Researcher: The target is BioD, the ATP-dependent dethiobiotin synthetase of Methylococcus sp. Its site spans helices, strands and loops, and the binder is an 80-residue minibinder.

Target sequence: MSRAGFFVTGTDTGIGKTHVSVSLIRLLRTRGLRVVGMKPVASGAERIGENWQNEDALALMAASSLSLPYDWVNPYVFEAPLSPHLSAARAGQQVELSYLITAYQRLAAFADCLIVEGAGGWRVPLNPAEDIADLALRLELPVILVVGMRLGCINHACLTQAAMQAKGVRNAGWVANHLESDLACREEVLATLSDKLGEPPLGELEFVDDFSHGESTRNNVWRVGEILRRLGSLG

Starting binder: SLEELIEEVEDLYDDAFDAKFFAVRRSHRIQKRISDSDEDPEAPIAREQARQQAENEAYNATIDRLQAIKEELEELLAAQ

This is the structural model for those sequences.
Amino acid sequence: MSRAGFFVTGTDTGIGKTHVSVSLIRLLRTRGLRVVGMKPVASGAERIGENWQNEDALALMAASSLSLPYDWVNPYVFEAPLSPHLSAARAGQQVELSYLITAYQRLAAFADCLIVEGAGGWRVPLNPAEDIADLALRLELPVILVVGMRLGCINHACLTQAAMQAKGVRNAGWVANHLESDLACREEVLATLSDKLGEPPLGELEFVDDFSHGESTRNNVWRVGEILRRLGSLG
Amino acid sequence: SLEELIEEVEDLYDDAFDAKFFAVRRSHRIQKRISDSDEDPEAPIAREQARQQAENEAYNATIDRLQAIKEELEELLAAQ
Repeated sequence: MSRAGFFVTGTDTGIGKTHVSVSLIRLLRTRGLRVVGMKPVASGAERIGENWQNEDALALMAASSLSLPYDWVNPYVFEAPLSPHLSAARAGQQVELSYLITAYQRLAAFADCLIVEGAGGWRVPLNPAEDIADLALRLELPVILVVGMRLGCINHACLTQAAMQAKGVRNAGWVANHLESDLACREEVLATLSDKLGEPPLGELEFVDDFSHGESTRNNVWRVGEILRRLGSLG
Repeated sequence: SLEELIEEVEDLYDDAFDAKFFAVRRSHRIQKRISDSDEDPEAPIAREQARQQAENEAYNATIDRLQAIKEELEELLAAQ
């Protein structure tokens, strides 16, 4: 079966990967696609009865076209808000990429497109031998780089893209996510990023004071045609 | 005009999506409160999850219908 989707990574933790992923799901749904979000590994969760639930996974589920079981969307969820490999170790577990590939394929049977959200940045360990970059490569998904627009973002974006290139993943493009309403030299920063990363952003998301309440995406600017072209070219 | 109708449908789509997102967050907060109680939380959590499932499906049906209406209007506009 043909599978379409994106792997969403970021320059760091806390730069808005979930917000961008939800906004992208919302955009693709308005284009008539059945879209499901996936959070393969999450560290940092709240207890709900006998189980643990992660806020990023819940947000992806809330945005998704279908109501699917939590543990299908988020196969590895750990209480401790640490690097995933450390959180897994504290829980007496080890993340297995083969299990994640199977979980991905299960979701893909129900969707036109999967949006798979990473954890932290690009080189985030999942187990003793493998990291987020290995997962993205094995899923064979084009990778979107989320750049949190703040001081230092140019350096982090350039370093992350270089590491993505070295890994040999397919570059789907990048998204500018504004983390504050008044970033100094905003237009110049965007221009510099576009030059260094080799293309304009696929999307530019405006700062929103309250990510946690479900958000209007009306002010966001997306290069929709380019997104759809990069999605459909996966064959 | 068709452009005005498309814009209205887009607003309704956005409103429905926002309402769904808020409803899921509200249900999670309810489940968290139940889970933190000293009582046996499993049955009340399961009931709230079942209620949320039905509500979520209703929202998705509405969102999907609004998208279909938007697509129909766009086709009519392109045919002018």

How do they meet?

Modeller: The binder's first helix runs from target R26 and R218, past A62, to I48. Its second helix meets target E50, S65, R29 and T30. Every structure and outcome here is a computed prediction, not a laboratory measurement.

Researcher: In the first round, do the binder swaps D18→E and E42→F help or hurt binding?

Modeller: They are predicted to hurt. The longer E18 keeps the salt bridge to target R26 and also reaches R218. F42 still rests against target E50 but loses the hydrogen bond to its backbone and the contact with G49, which may outweigh that gain.

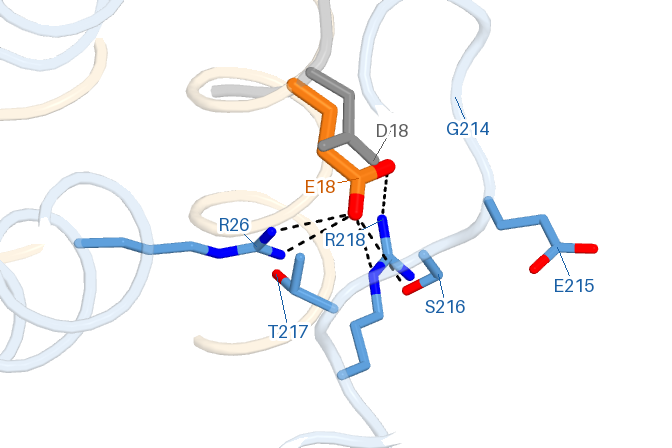
D18→E near target R26 and R218, with the old side chain gray, the new one orange and target residues blue. The close-ups each come from a single predicted structure, whose polar contacts are dashed; the text counts only contacts that most of the models share.

Researcher: Back on the starting design, are D18→S and Q67→E favourable or unfavourable?

Modeller: Unfavourable, in the prediction. S18 hydrogen-bonds to target R26 and the G214 backbone, but gives up the salt bridge, a plausible cost. On the second helix, E67 stays against target T30 and G32 and adds a bond to the G32 backbone.

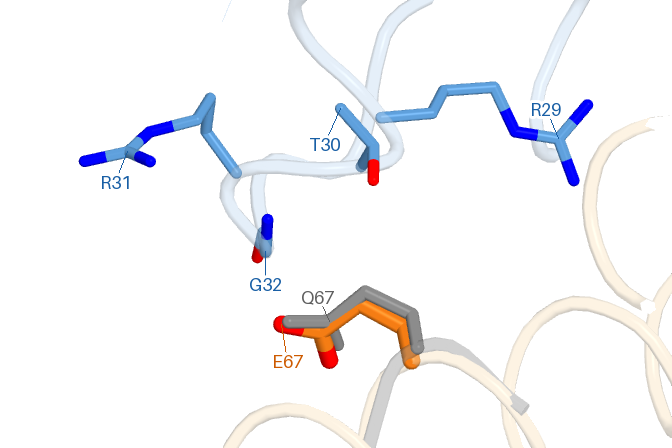
Q67→E beside target T30, R31 and G32.

Researcher: Should Y13→Q with E42→Q enhance or reduce affinity?

Modeller: It is expected to reduce it. Binder Y13 lies against target T30 and bonds to the R26 and T30 backbones, whereas Q13 only grazes T30. Q42 removes a like-charge pairing with target E50 but, like F42, loses the backbone bond, which may matter more.

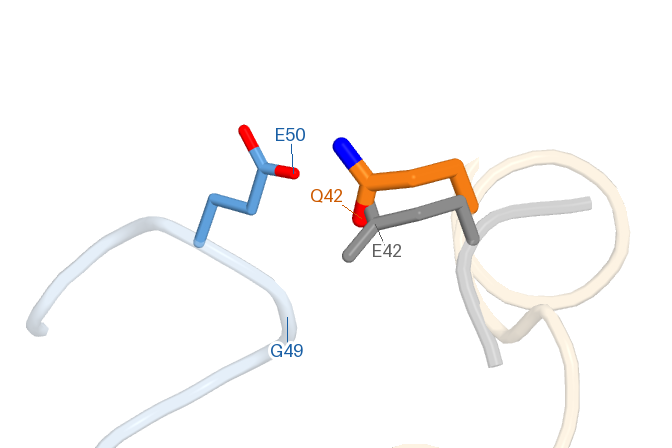
E42→Q beside target G49 and E50.

Researcher: What is the net effect of N56→R and K70→V?

Modeller: A predicted net loss in binding. On the second helix, R56 gains a hydrogen bond to target S67, but valine cannot replace the bond from K70 to target T30. Binder Y13 also loses its T30 bond, so a looser hold there may be responsible.

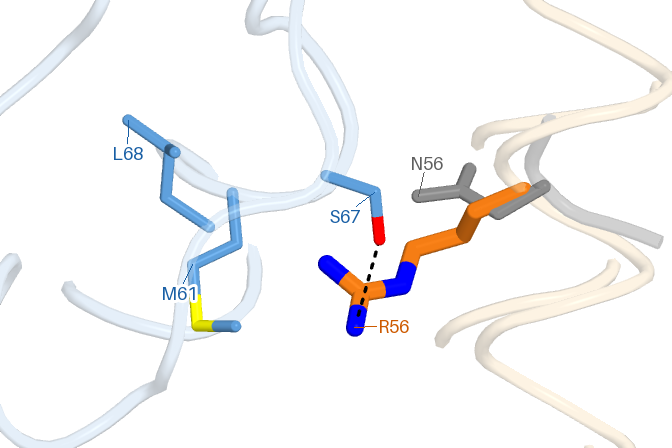
N56→R near target M61, S67 and L68.

Researcher: Do F22→W and N60→W help or hurt?

Modeller: They hurt badly in the prediction, leaving no reliable placement for the binder. Its F22 has no steady target contact, while N60 hydrogen-bonds to target R29 and the S65 backbone. A bulky indole may not suit that polar spot, though the swaps are not separated.

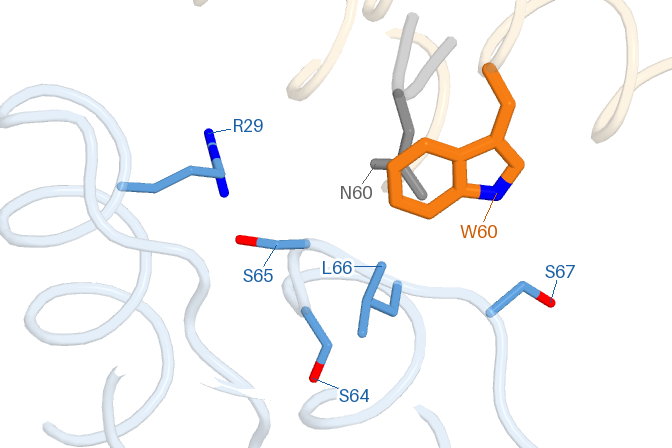
N60→W near target R29 and S65.

Researcher: Is F17→K with Q31→L favourable or unfavourable?

Modeller: Strongly unfavourable as modelled, and the binding arrangement becomes uncertain. Binder F17 lies against target R26, R29 and A63, so lysine would put a positive charge between arginines. Further along the first helix, Q31 touches target I48; leucine's effect there is unknown.

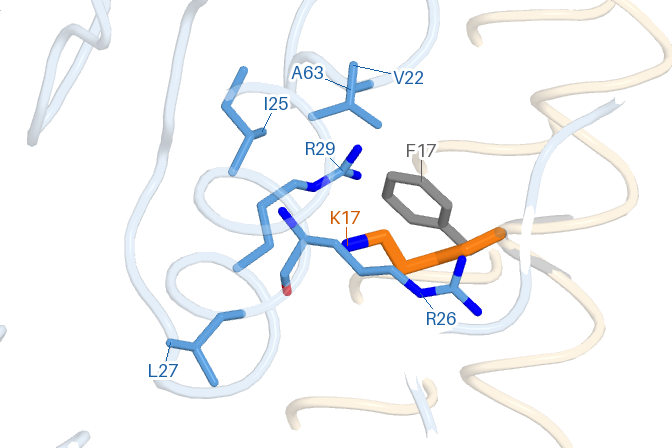
F17→K, laid onto the earlier design's pose, near target R26, R29 and A63.

Researcher: Would F17→W and F21→Y enhance or reduce affinity?

Modeller: They are expected to reduce it sharply, with no trustworthy new contacts to read. Binder F21 sits against target V22, A59, A62 and H213. Tyrosine adds a hydroxyl to that largely nonpolar patch and tryptophan enlarges the neighbouring ring, so crowding is possible.

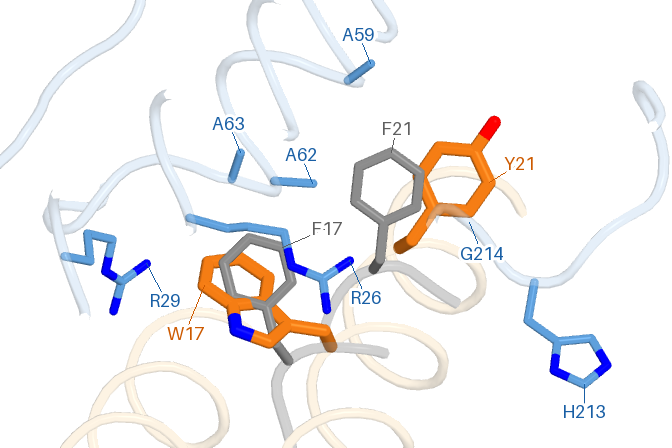
F17→W and F21→Y near target R26, R29, A59, A62 and H213.

Researcher: What is the net effect of K20→Y and I45→Q?

Modeller: A large predicted loss, with the binder's position unresolved. Although close to the positive target R29, binder K20 hydrogen-bonds to the backbones of target A62 and S64. Binder I45 makes hydrophobic contact with target I48. Either swap could remove an anchor.

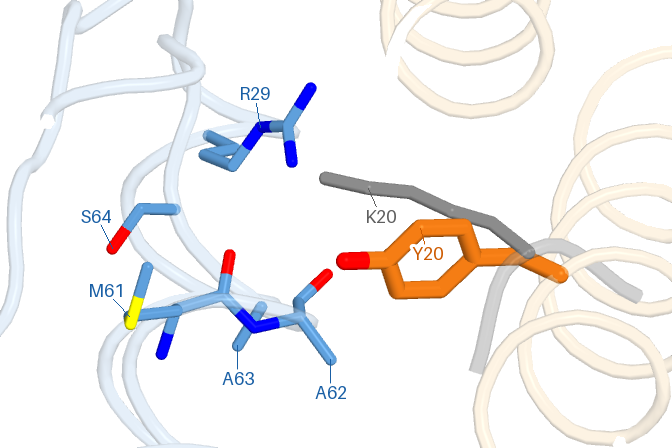
K20→Y, laid onto the earlier design's pose, near target R29, A62 and S64.

Researcher: Do D11→E and I45→K help or hurt?

Modeller: They are predicted to hurt greatly, and no dependable complex emerges. E11 preserves the charge with which D11 pairs with target R218, but changes its reach. K45 would put a charge against the nonpolar target I48, chemically the more suspect change.

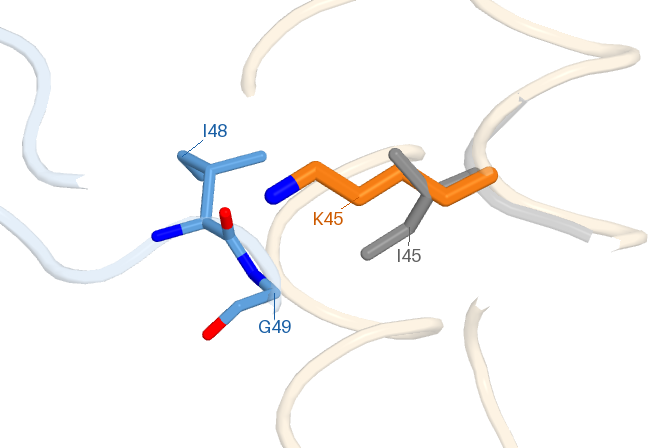
I45→K, laid onto the earlier design's pose, beside target I48 and G49.

Researcher: Is Y13→Q with N60→D favourable or unfavourable?

Modeller: Favourable in the prediction, making this the best design so far. D60 trades hydrogen bonds to target R29 and S65 for a salt bridge with R29. Q13 again sheds tyrosine's contacts, while binder Q67 and K70 bond to the target T30 backbone. Those shifts also accompany Y13→Q in the losing third round, so the new charge pair is the likelier benefit.

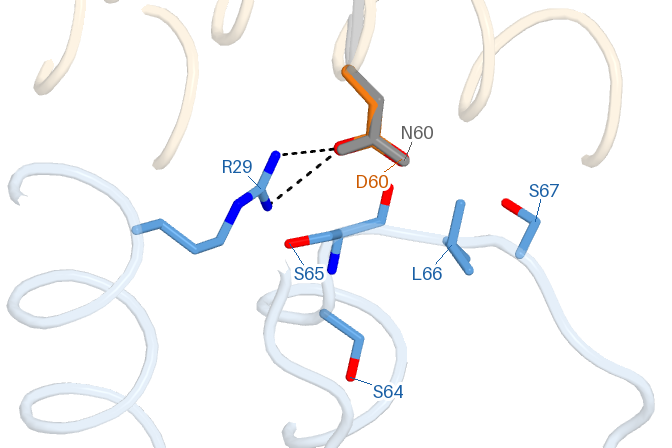
N60→D near target R29 and S65.

Researcher: On that design, should K20→Y and E71→P enhance or reduce affinity?

Modeller: A steep reduction is expected, with no settled placement. Tyrosine again removes the lysine that bonds to target A62 and S64. Binder E71 only brushes target G32, but proline could disrupt the second helix. K20→Y looks suspect, though it is never tried alone.

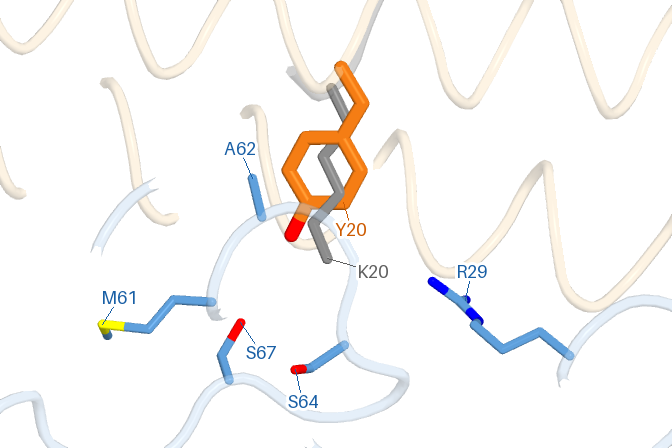
K20→Y near target R29, A62 and S64.

Researcher: What is the net effect of F21→A and E57→D?

Modeller: A predicted net gain, and both carry forward. A21 gives up the ring's packing against target A59 and H213, merely skimming R26 and A62. The shorter D57 hydrogen-bonds to target S67, which E57 hardly contacts. The new bond, reduced bulk or both could contribute.

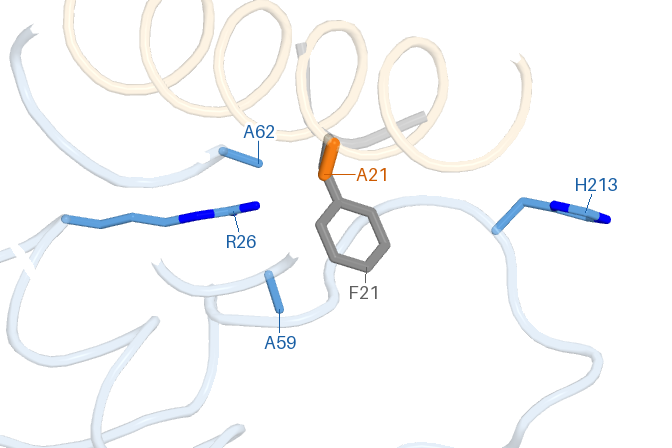
F21→A near target R26, A59, A62 and H213.

Researcher: Do D14→T and A21→M help or hurt?

Modeller: They hurt considerably as modelled, despite added contacts. T14 engages target R26 and R218, where D14 just grazes T217, and M21 nestles against target V22, A59, A62 and A63. However, binder D18 loses its salt bridge to target R26, F17 its contact with target R29, and K20 its bond to target S64. The new packing may displace more useful interactions.

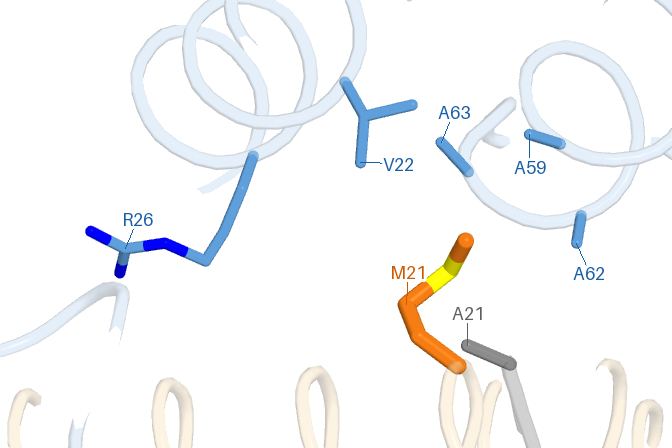
A21→M near target V22, A59, A62 and A63.

Researcher: Are K20→Q and Q67→H favourable or unfavourable?

Modeller: Very unfavourable, by prediction. Q20 loses the bonds to the target A62 and S64 backbones. H67 keeps the bond to target T30 but shifts its packing toward R31, and binder D64 loses its salt bridge to target R29. Lysine's bonds may well be worth the nearby like charge.

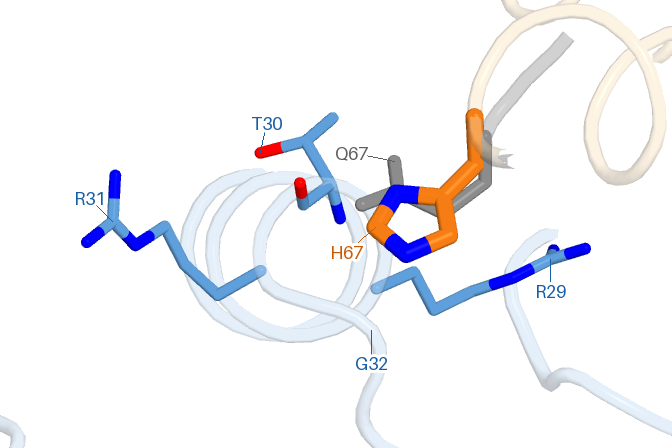
Q67→H beside target T30, R31 and G32.

Researcher: Would Q52→N and Q53→V enhance or reduce affinity?

Modeller: They are expected to enhance it, and both join the best design so far. Binder position 52 has no steady contact either way, and V53 touches target S67 less than glutamine does. Further along the second helix, I63 now meets target R29, but the contacts do not clearly explain the gain.

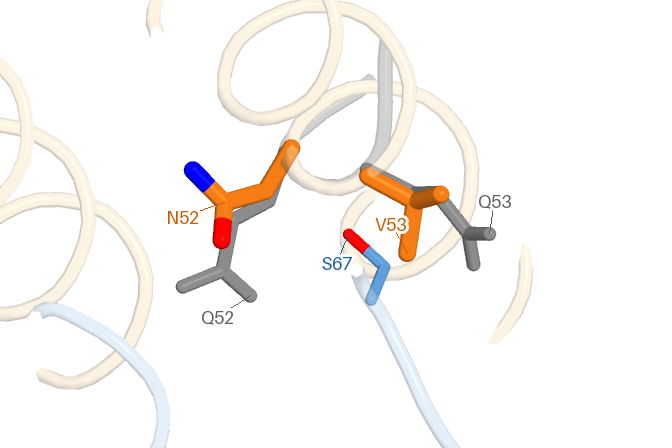
Q52→N and Q53→V near target S67.

Researcher: What is the net effect of V24→Y and K32→W?

Modeller: A large loss in predicted binding, without a credible docked arrangement. On the first helix, V24 fits against target L58 and A62, and K32 lies along target E46 and I48. Large aromatic rings may not fit those spaces.

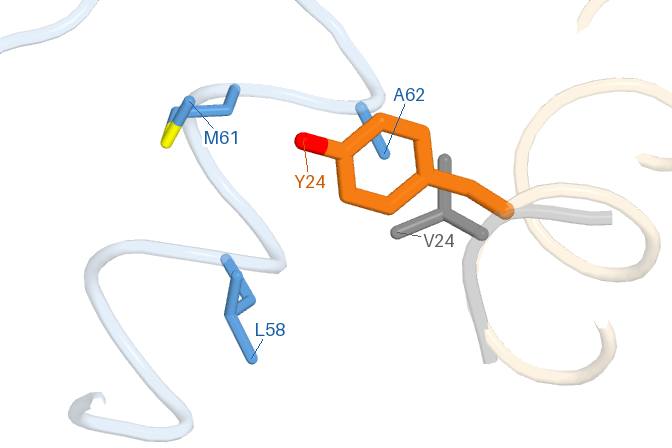
V24→Y near target L58, M61 and A62.

Researcher: Do Q31→V and D57→T help or hurt?

Modeller: They are predicted to hurt a great deal. V31 still touches target I48, but T57 loses the bond to target S67. Binder D14 also loses a salt bridge to target R218, and binder E42 its bond to target E50, suggesting a disturbance across the interface.

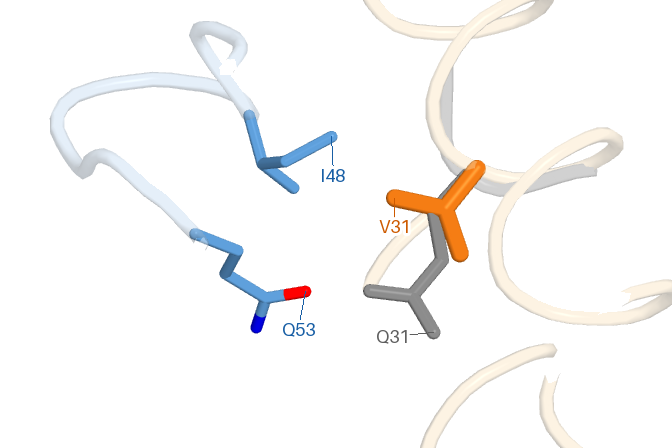
Q31→V near target I48 and Q53.

Researcher: Is D14→N with E71→R favourable or unfavourable?

Modeller: Neither; the prediction looks neutral, and the swaps are not kept. Uncharged N14 loses the salt bridge to target R218, and binder S35 loses its bond to the target R47 backbone. R71, like E71, only skirts target G32. That bridge may be dispensable, unless the swaps offset each other.

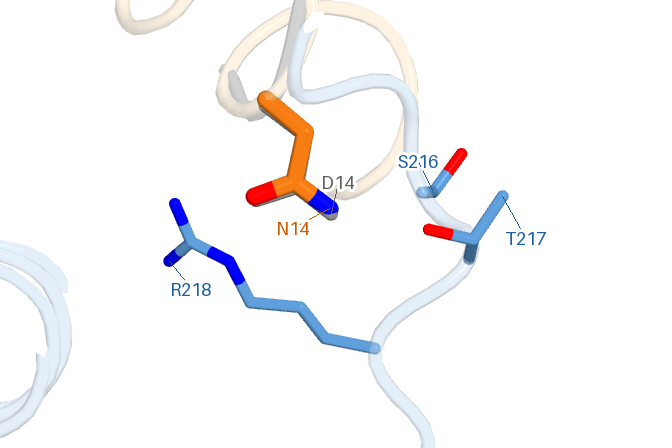
D14→N near target S216, T217 and R218.

Researcher: Which design is best overall?

Modeller: The one carrying Y13→Q, F21→A, Q52→N, Q53→V, E57→D and N60→D. Its predicted binding is far better than the start's, and its interface is modelled with confidence.

Final binder: SLEELIEEVEDLQDDAFDAKAFAVRRSHRIQKRISDSDEDPEAPIAREQARNVAENDAYDATIDRLQAIKEELEELLAAQ

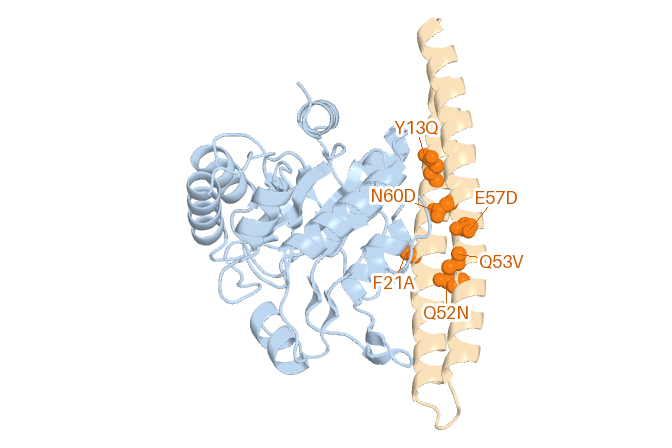
The final complex, with the target pale blue, the binder pale orange and side chains that differ from the start as orange spheres.

Researcher: What does this target want from a binder?

Modeller: The predictions favour acids facing its arginines: binder D60 and D64 at target R29, D18 at target R26, and D15 and the possibly dispensable D14 at target R218. They also favour polar side chains that bond to its backbone: binder K20 to target A62 and S64, S35 to target R47 and G49, E42 to target E50, and Q67 and K70 to target T30. Binder D57 adds a hydrogen bond to target S67, and H28 bonds to target E46 and Q53.

For packing, they favour binder F17 against target R26 and R29, a small residue at binder position 21, and compact V24 against target L58 and A62. Binder H28, Q31, K32 and I45 surround target I48.

Because the swaps come in pairs, individual preferences remain inferences. Still, the predictions argue against larger rings at binder positions 17 and 21, aromatics at 24, 32 or 60, positive charge at 17, polar residues at 45, and replacing K20 or E42 merely to relieve a like charge.